# A nanobody against a thiamine-binding protein

The starting design is a nanobody that lies across a helix-and-loop patch of a thiamine-binding protein from Oligoflexus. All structures and binding effects described here are predicted by computation rather than measured in a laboratory.

Target sequence: MIVQFSVNPMDSEHISEDINRITAYLDKIGLDYEVGPIGTSIQGDWDTIMPVIQRCHQMIVRDHARVLTTITIDDHKYKEHSLETAMSSVAEPVSISL

Starting nanobody: QVQLQESGGGLVQAGGSLRLSCAVSGITASGLPMYWYRQAPGKQRELVAIIFADGSTRYADSAKGRFTISRDNTKNTVYLQMDNLKPEDTAVYYCNARRRRGSYWGQGTQVTVSS

Co-folded model of the target and the binder:
């Protein structure tokens, strides 16, 4: 399963600090990820990825009045996507109410 | 180059305990998430436990309170302590690591729990 997500504070222009907090967390837990133009991509299963994205959102919303998180899930049963190939198979992000 | 080798499986009576080991070579197990999966005959492979690089853990509902994942960084080895075993825990248990290029799997170790 490949998941692309973005965590976007809606009350600030200092998004580079927030991106760095997310990547520092991903580095700390040892997950491989790819930062792209429309979000960050991770490979794993549901029980691994979804709590990680929740933690990323919670870290950012703590310091902001409003945060928009988008999650795009590419779940290809019986086939593993590499992070390198996921960027070439673009599905448009779908807004998900959290 | 990367090799995962499970051991410690066997036959155990219900209510008993086993400790599974996953010897890791070719990568440093402390630097990435390490996983235990299991597969019973005729069933899909299911996640049992995760240990993250920072030492935090997650468990499947069926494993919570009975199973403990741990890591010995000096031996580059991951463990699964299984307590209060039940017949439904009977499966082949697999160690797993994930990297950008794909997943690494061990050959599995059989756990059989008799009533």
């Amino acid at each position: 399963m490949i998941v692309q997500f973005s965590v976007n504070p809606m009350d600030s222009e200092h998004i580079s600090e927030d991106i760095n907090r997310i990547t520092a967390y991903l580095d700390k837990i040892g997950l491989d990820y790819e930062v792209g133009p429309i979000g960050t991509s991770i490979q794993g299963d549901w029980d691994t990825i979804m709590p990680v994205i929740q933690r990323c959102h919670q870290m950012i919303v703590r310091d902001h009045a409003r945060v928009l998180t988008t999650i795009t899930i590419d779940d290809h049963k019986y086939k593993e996507h590499s992070l390198e190939t996921a960027m070439s198979s673009v599905a448009e992000p779908v807004s998900i109410s959290l | 180059q990367v090799q995962l080798q499970e051991s410690g499986g066997g036959l155990v009576q219900a209510g008993g305990s086993l400790r599974l080991s996953c010897a890791v070579s070719g990568i440093t197990a402390s630097g990435l998430p390490m996983y235990w999966y299991r597969q019973a005959p005729g069933k899909q492979r299911e996640l049992v436990a995760i240990i993250f690089a920072d030492g935090s853990t997650r468990y499947a509902d069926s494993a919570k309170g009975r199973f403990t994942i741990s890591r010995d960084n000096t031996k580059n080895t991951v463990y699964l302590q299984m307590d209060n075993l039940k017949p439904e825990d009977t499966a082949v248990y697999y160690c797993n690591a994930r990297r950008r290029r794909g997943s690494y799997w061990g050959q599995g170790t059989q756990v059989t729990v008799s009533s």

Residues are numbered sequentially along each chain, not by an antibody scheme.

In CDR1, Pro33 rests on target Gly30 and Leu31, and Tyr35 on target Thr48. In CDR2, Ile50 and Phe52 also meet Thr48, Phe52 and Ala53 cover target Ile29, and Asp54 and Arg58 touch target Lys28 and Pro51, respectively. Framework Tyr37 hydrogen-bonds to target Asp45, while Leu47 lies against target Asp47. In CDR3, Arg98, Arg99 and Arg100 form salt bridges with target Asp45, Asp32 and Glu34, in that order.

Each design is compared with the parent, the best design so far, and its swaps are kept only if it improves on that parent.

## The CDR3 arginines and CDR2

Arg98His/Arg100Lys is predicted to be tolerated. His98 gives up the salt bridge to target Asp45 and only grazes target Gln43. In a shifted pose, Lys100 loses the bridge to target Glu34 but keeps the backbone hydrogen bond to target Asp32. Neither bridge appears essential.

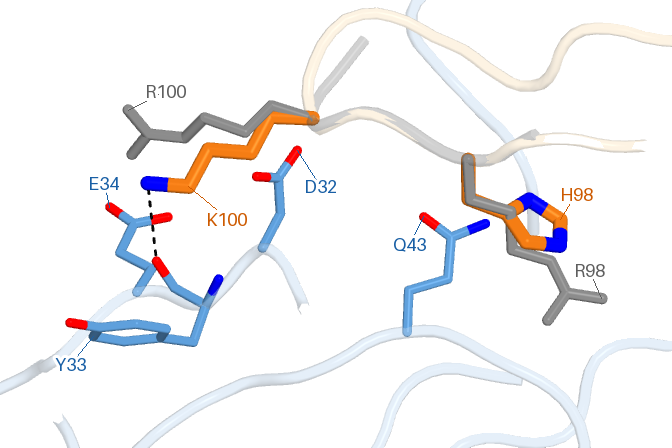
Arg98His/Arg100Lys near target Asp32, Glu34 and Gln43, with the old binder laid onto the new pose, old side chains gray, new ones orange and target residues blue. Each close-up shows one of several predicted models, with close polar atoms joined by dashes; the text follows the consensus of the predictions, so the two can differ.

Ile50Pro/Arg99Leu is predicted to bind far worse, and the model finds no reliable placement for it. Ile50 covered target Thr48, and Arg99 paired with target Asp32. Proline may distort the strand leading into CDR2, and leucine cannot pair with a carboxylate, so either could contribute.

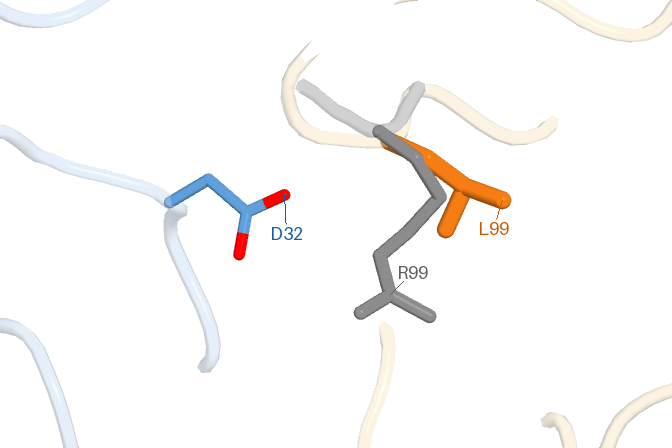
Arg99Leu beside target Asp32, with the variant laid onto the parent's pose.

The model rates Ala53Asn/Arg98Ser much less likely to bind, again without a trustworthy pose. Ala53 sat against target Ile29, their backbones hydrogen-bonded. Since the Arg98 salt bridge was dispensable earlier, suspicion falls on polar asparagine in this close fit, although serine is not cleared.

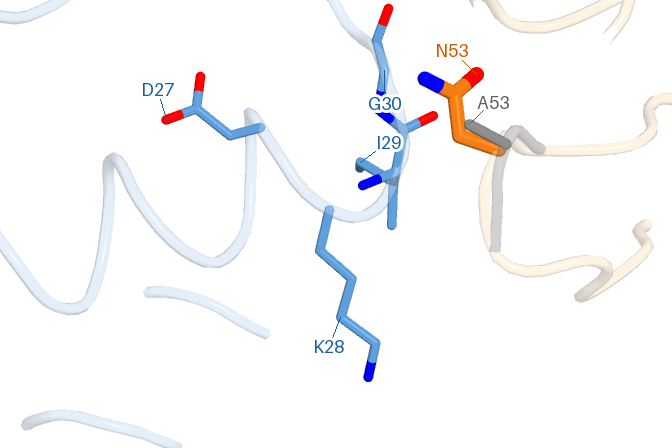
Ala53Asn near target Lys28, Ile29 and Gly30, with the variant laid onto the parent's pose.

Ser103Thr leaves predicted binding essentially unchanged. Neither side chain makes a lasting contact with the target, so the added methyl group has little to act on.

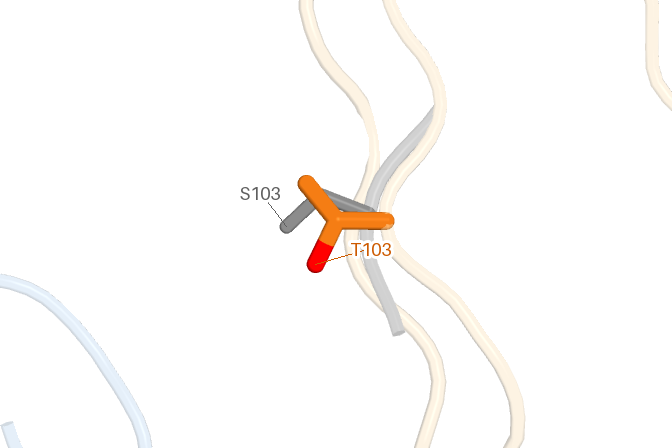
Ser103Thr, with the old binder laid onto the new pose and no target residue close enough to draw.

Arg99Val/Arg100Ser is expected to hurt badly. The model cannot place this design with confidence, plausibly because removing both arginines leaves the acidic target pair Asp32 and Glu34 without its positive partners.

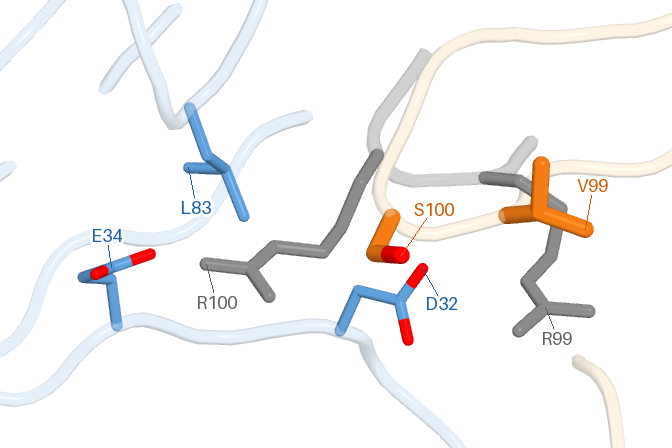
Arg99Val/Arg100Ser near target Asp32, Glu34 and Leu83, with the variant laid onto the parent's pose.

Ala53Thr/Ser103Lys is predicted to bind worse, and its pose is uncertain. Ser103 had no steady contact to lose, whereas branched, polar threonine may sit awkwardly where Ala53 met target Ile29. The pairing leaves the cause unsettled.

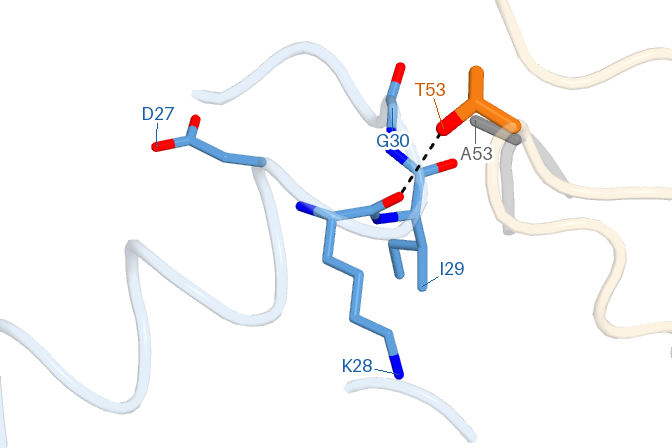
Ala53Thr beside target Lys28, Ile29 and Gly30.

With Arg99Gly/Ser103Asp, the design is about as likely to bind as the parent, by the model. Gly99 scarcely reaches target Asp32, and Asp103 makes no steady contact. The pose adjusts, however: Arg100 trades its bridge to target Glu34 for one to Asp32, and Phe52 reaches target Val52. One arginine seems able to stand in for its neighbor.

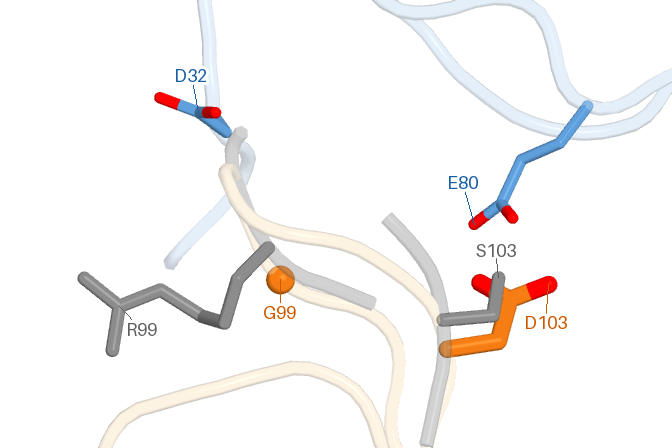
Arg99Gly/Ser103Asp with target Asp32 and Glu80.

## The helix face and the Ile29 turn

Arg58Ile/Arg98Gln is predicted to bind better and becomes the parent. Ile58 keeps the contact with target Pro51 and extends to target Arg55, where an uncharged side chain may be more comfortable than another arginine. Gln98 drops the bridge to target Asp45 and merely brushes target Gly44. Elsewhere, Phe52 gains target Val52, Arg100 meets target Glu84, and Asp54 forms a backbone hydrogen bond with target Lys28. Neither swap can be credited alone.

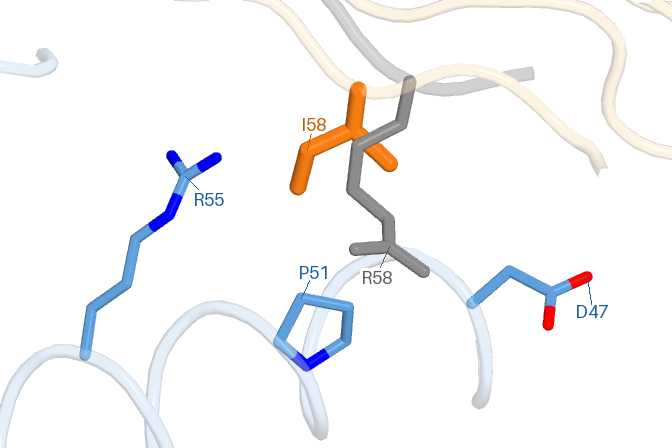
Arg58Ile against target Asp47, Pro51 and Arg55.

On this parent, Ala53Leu is predicted to be neutral and is not kept. Leucine preserves the backbone bond to target Ile29 and spreads onto target Gly30, while Phe52 loses target Val52. Evidently the site has room for more than alanine.

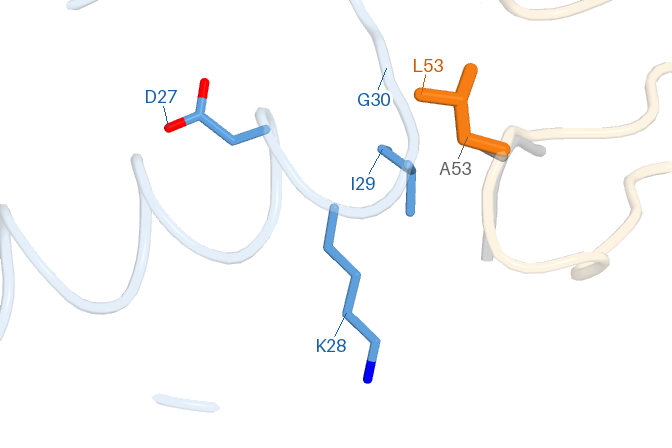
Ala53Leu beside target Lys28, Ile29 and Gly30.

Leu32Tyr/Pro33Met is expected to hurt. Tyr32 loses leucine's faint touch on target Gly30, and Met33 holds only target Leu31, where proline also covered Gly30. As the pose moves, Tyr35 gains a hydrogen bond to target Thr48, but Ile50 leaves that residue and Arg100 loses hydrogen bonds to target Asp32 and Tyr33. Proline's rigid ring may help seat the binder.

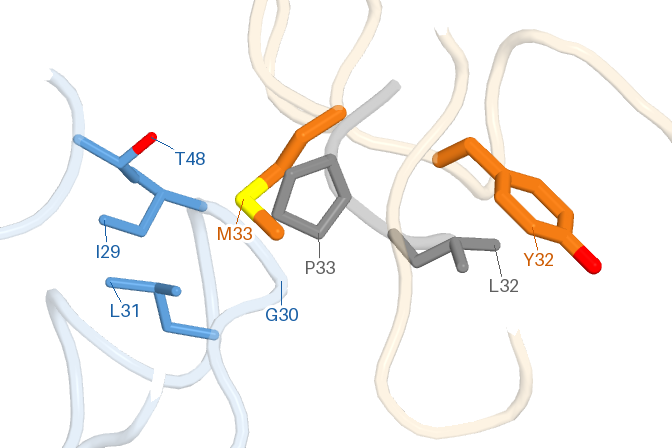
Leu32Tyr/Pro33Met near target Ile29, Gly30, Leu31 and Thr48.

Arg100Asn/Arg101Gly makes little difference to predicted binding. Asn100 sheds the arginine's contacts with target Tyr33, Glu34 and Glu84 but retains the backbone bond to target Asp32. Position 101 exchanges a glancing contact with Glu84 for one with target Gln43. With Arg99 present, the main chain at 100 seems to matter more than its charge.

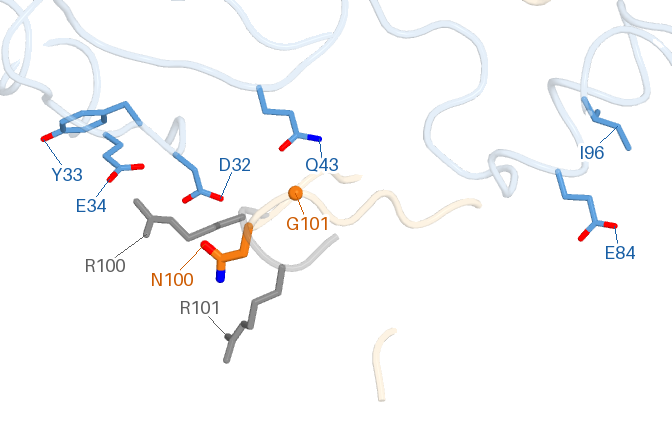
Arg100Asn/Arg101Gly near target Asp32, Glu34, Gln43 and Glu84.

Ala53Glu/Ile58Arg is predicted to be severely damaging and yields no dependable pose. It puts a negative charge where alanine met target Ile29, close to target Asp27, and returns arginine to the neighborhood of target Pro51 and Arg55. The starting design accommodated Arg58, so glutamate is the likelier cause.

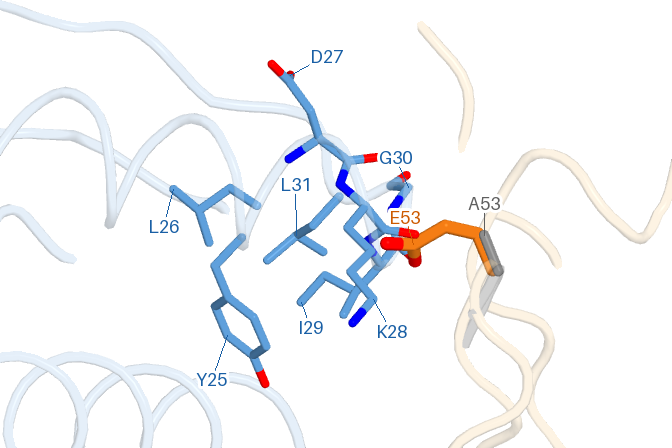
Ala53Glu near target Asp27, Lys28, Ile29 and Gly30, with the variant laid onto the parent's pose.

Tyr35Asp/Asp54Glu is far less likely to bind, by the model. An aromatic ring on target Thr48 gives way to a carboxylate near target Asp45, probably causing repulsion. In the altered pose, Glu54 still touches target Lys28 and Ile29 but lacks the backbone bond to Lys28.

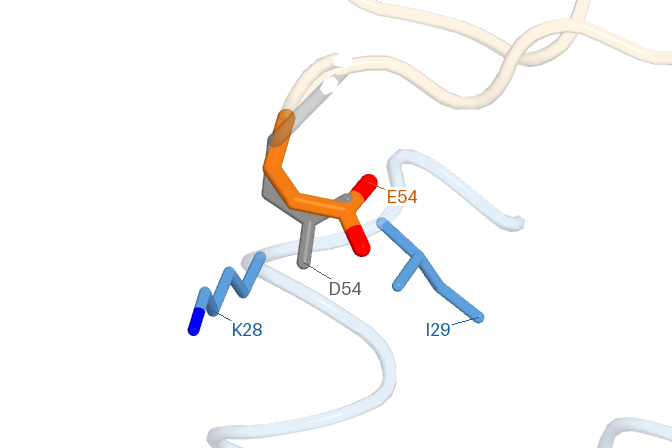
Asp54Glu beside target Lys28 and Ile29.

Leu32Phe/Ala53Leu is predicted to be advantageous, and both swaps pass into the new parent. Leu53 again covers target Ile29 and Gly30, while Phe32 has no steady target contact. The binder resettles: Phe52 moves from target Val52 to target Leu31, Pro33 leaves Leu31, and Asp54 loses its backbone bond to target Lys28. Because Ala53Leu alone was neutral, Phe32 appears to contribute, perhaps by shaping CDR1, alone or together with Leu53.

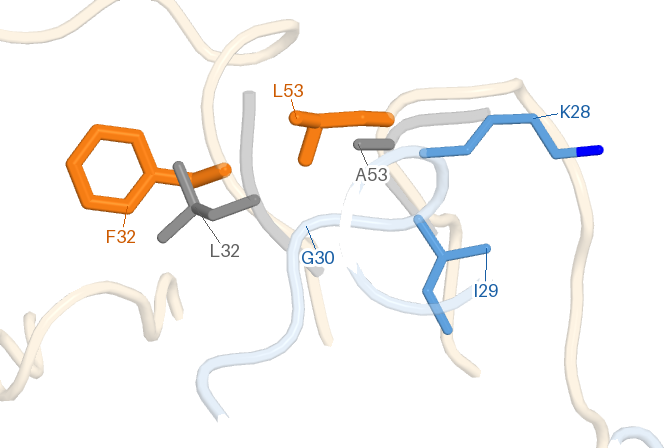
Leu32Phe/Ala53Leu near target Lys28, Ile29 and Gly30.

## Along the Gly30 loop and its flanks

Arg100Tyr is expected to help and is carried forward. In this parent, Arg100 offers only its backbone bond to target Asp32, which tyrosine preserves. The pose shifts and Arg99 comes to rest on target Gly30. The benefit may be indirect, since no contact of the ring explains it.

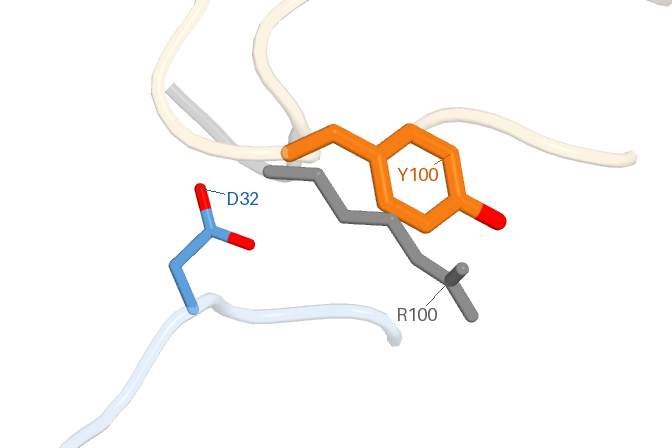
Arg100Tyr beside target Asp32, with the old binder laid onto the new pose.

Phe52Val is predicted to bind worse. Phenylalanine spans target Ile29 and Leu31, but the shorter valine reaches only Ile29. The binder moves, bringing Leu47 onto target Asp45 and breaking the backbone bond from Thr57 to target Arg55. This hydrophobic patch seems to need the larger side chain.

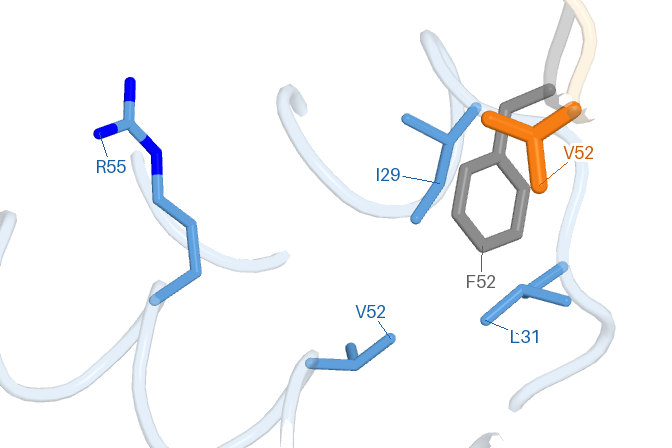
Phe52Val among target Ile29, Leu31, Val52 and Arg55.

For Pro33Asn/Gly102Leu, the model predicts much worse binding. Asn33 replaces proline's packing on target Gly30 with a hydrogen bond to its backbone, and position 102 remains without steady contact. The pose changes, and although Asp54 gains target Ile29, Phe52 loses target Leu31 and Arg99 loses Gly30. Removing either proline's rigidity or glycine's flexibility could reshape a loop.

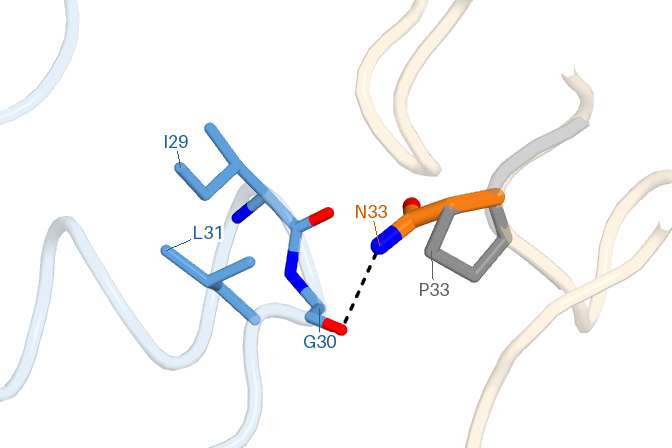
Pro33Asn near target Ile29, Gly30 and Leu31, with the old binder laid onto the new pose.

Thr57Asp/Arg101Lys is predicted to bind about as well as the parent and is not kept. Asp57 maintains the backbone bond to target Arg55, and Lys101 the one to target Asp32. Lysine adds a salt bridge to target Glu34 with no evident net gain, perhaps because water competes for exposed charges.

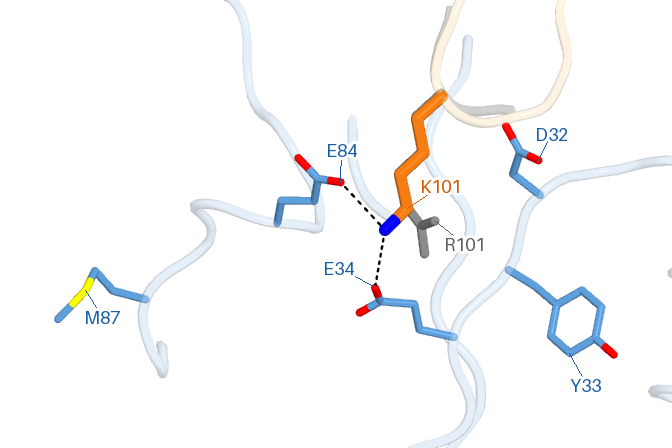
Arg101Lys near target Asp32, Glu34 and Glu84.

## What the target wants

The best design carries Leu32Phe/Ala53Leu/Arg58Ile/Arg98Gln/Arg100Tyr. It is predicted to bind far better than the start, and the model is confident of its interface.

Final nanobody: QVQLQESGGGLVQAGGSLRLSCAVSGITASGFPMYWYRQAPGKQRELVAIIFLDGSTIYADSAKGRFTISRDNTKNTVYLQMDNLKPEDTAVYYCNAQRYRGSYWGQGTQVTVSS

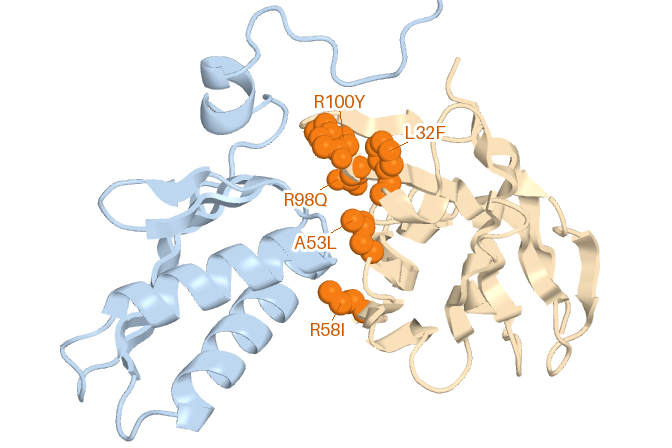
The final complex, with the target pale blue, the binder pale orange and side chains that differ from the start as orange spheres.

The predictions favor a nonpolar cover over target Ile29, Gly30 and Leu31: proline at binder position 33, a large aromatic at 52, and alanine or leucine at 53, with leucine paired with Phe32 in the best design. Alongside, Ile50 and Ile58 supply aliphatic contacts to target Thr48 and Pro51, Tyr37 hydrogen-bonds to target Asp45, and Asp54 pairs with target Lys28.

Backbone hydrogen bonds hold the modelled interface at binder positions 53, 57, 100 and 101. The last three accept varied side chains, with tyrosine preferred to arginine at 100. Individual CDR3 salt bridges appear dispensable, but the predictions favor keeping an arginine at 99 or 100, near the target's acidic loop.

The clearest swap to avoid is shrinking Phe52. Evidence from paired swaps also argues against polar or acidic residues at 53, an acid at 35 facing target Asp45, proline at 50, replacing Pro33, and removing Arg99 and Arg100 together.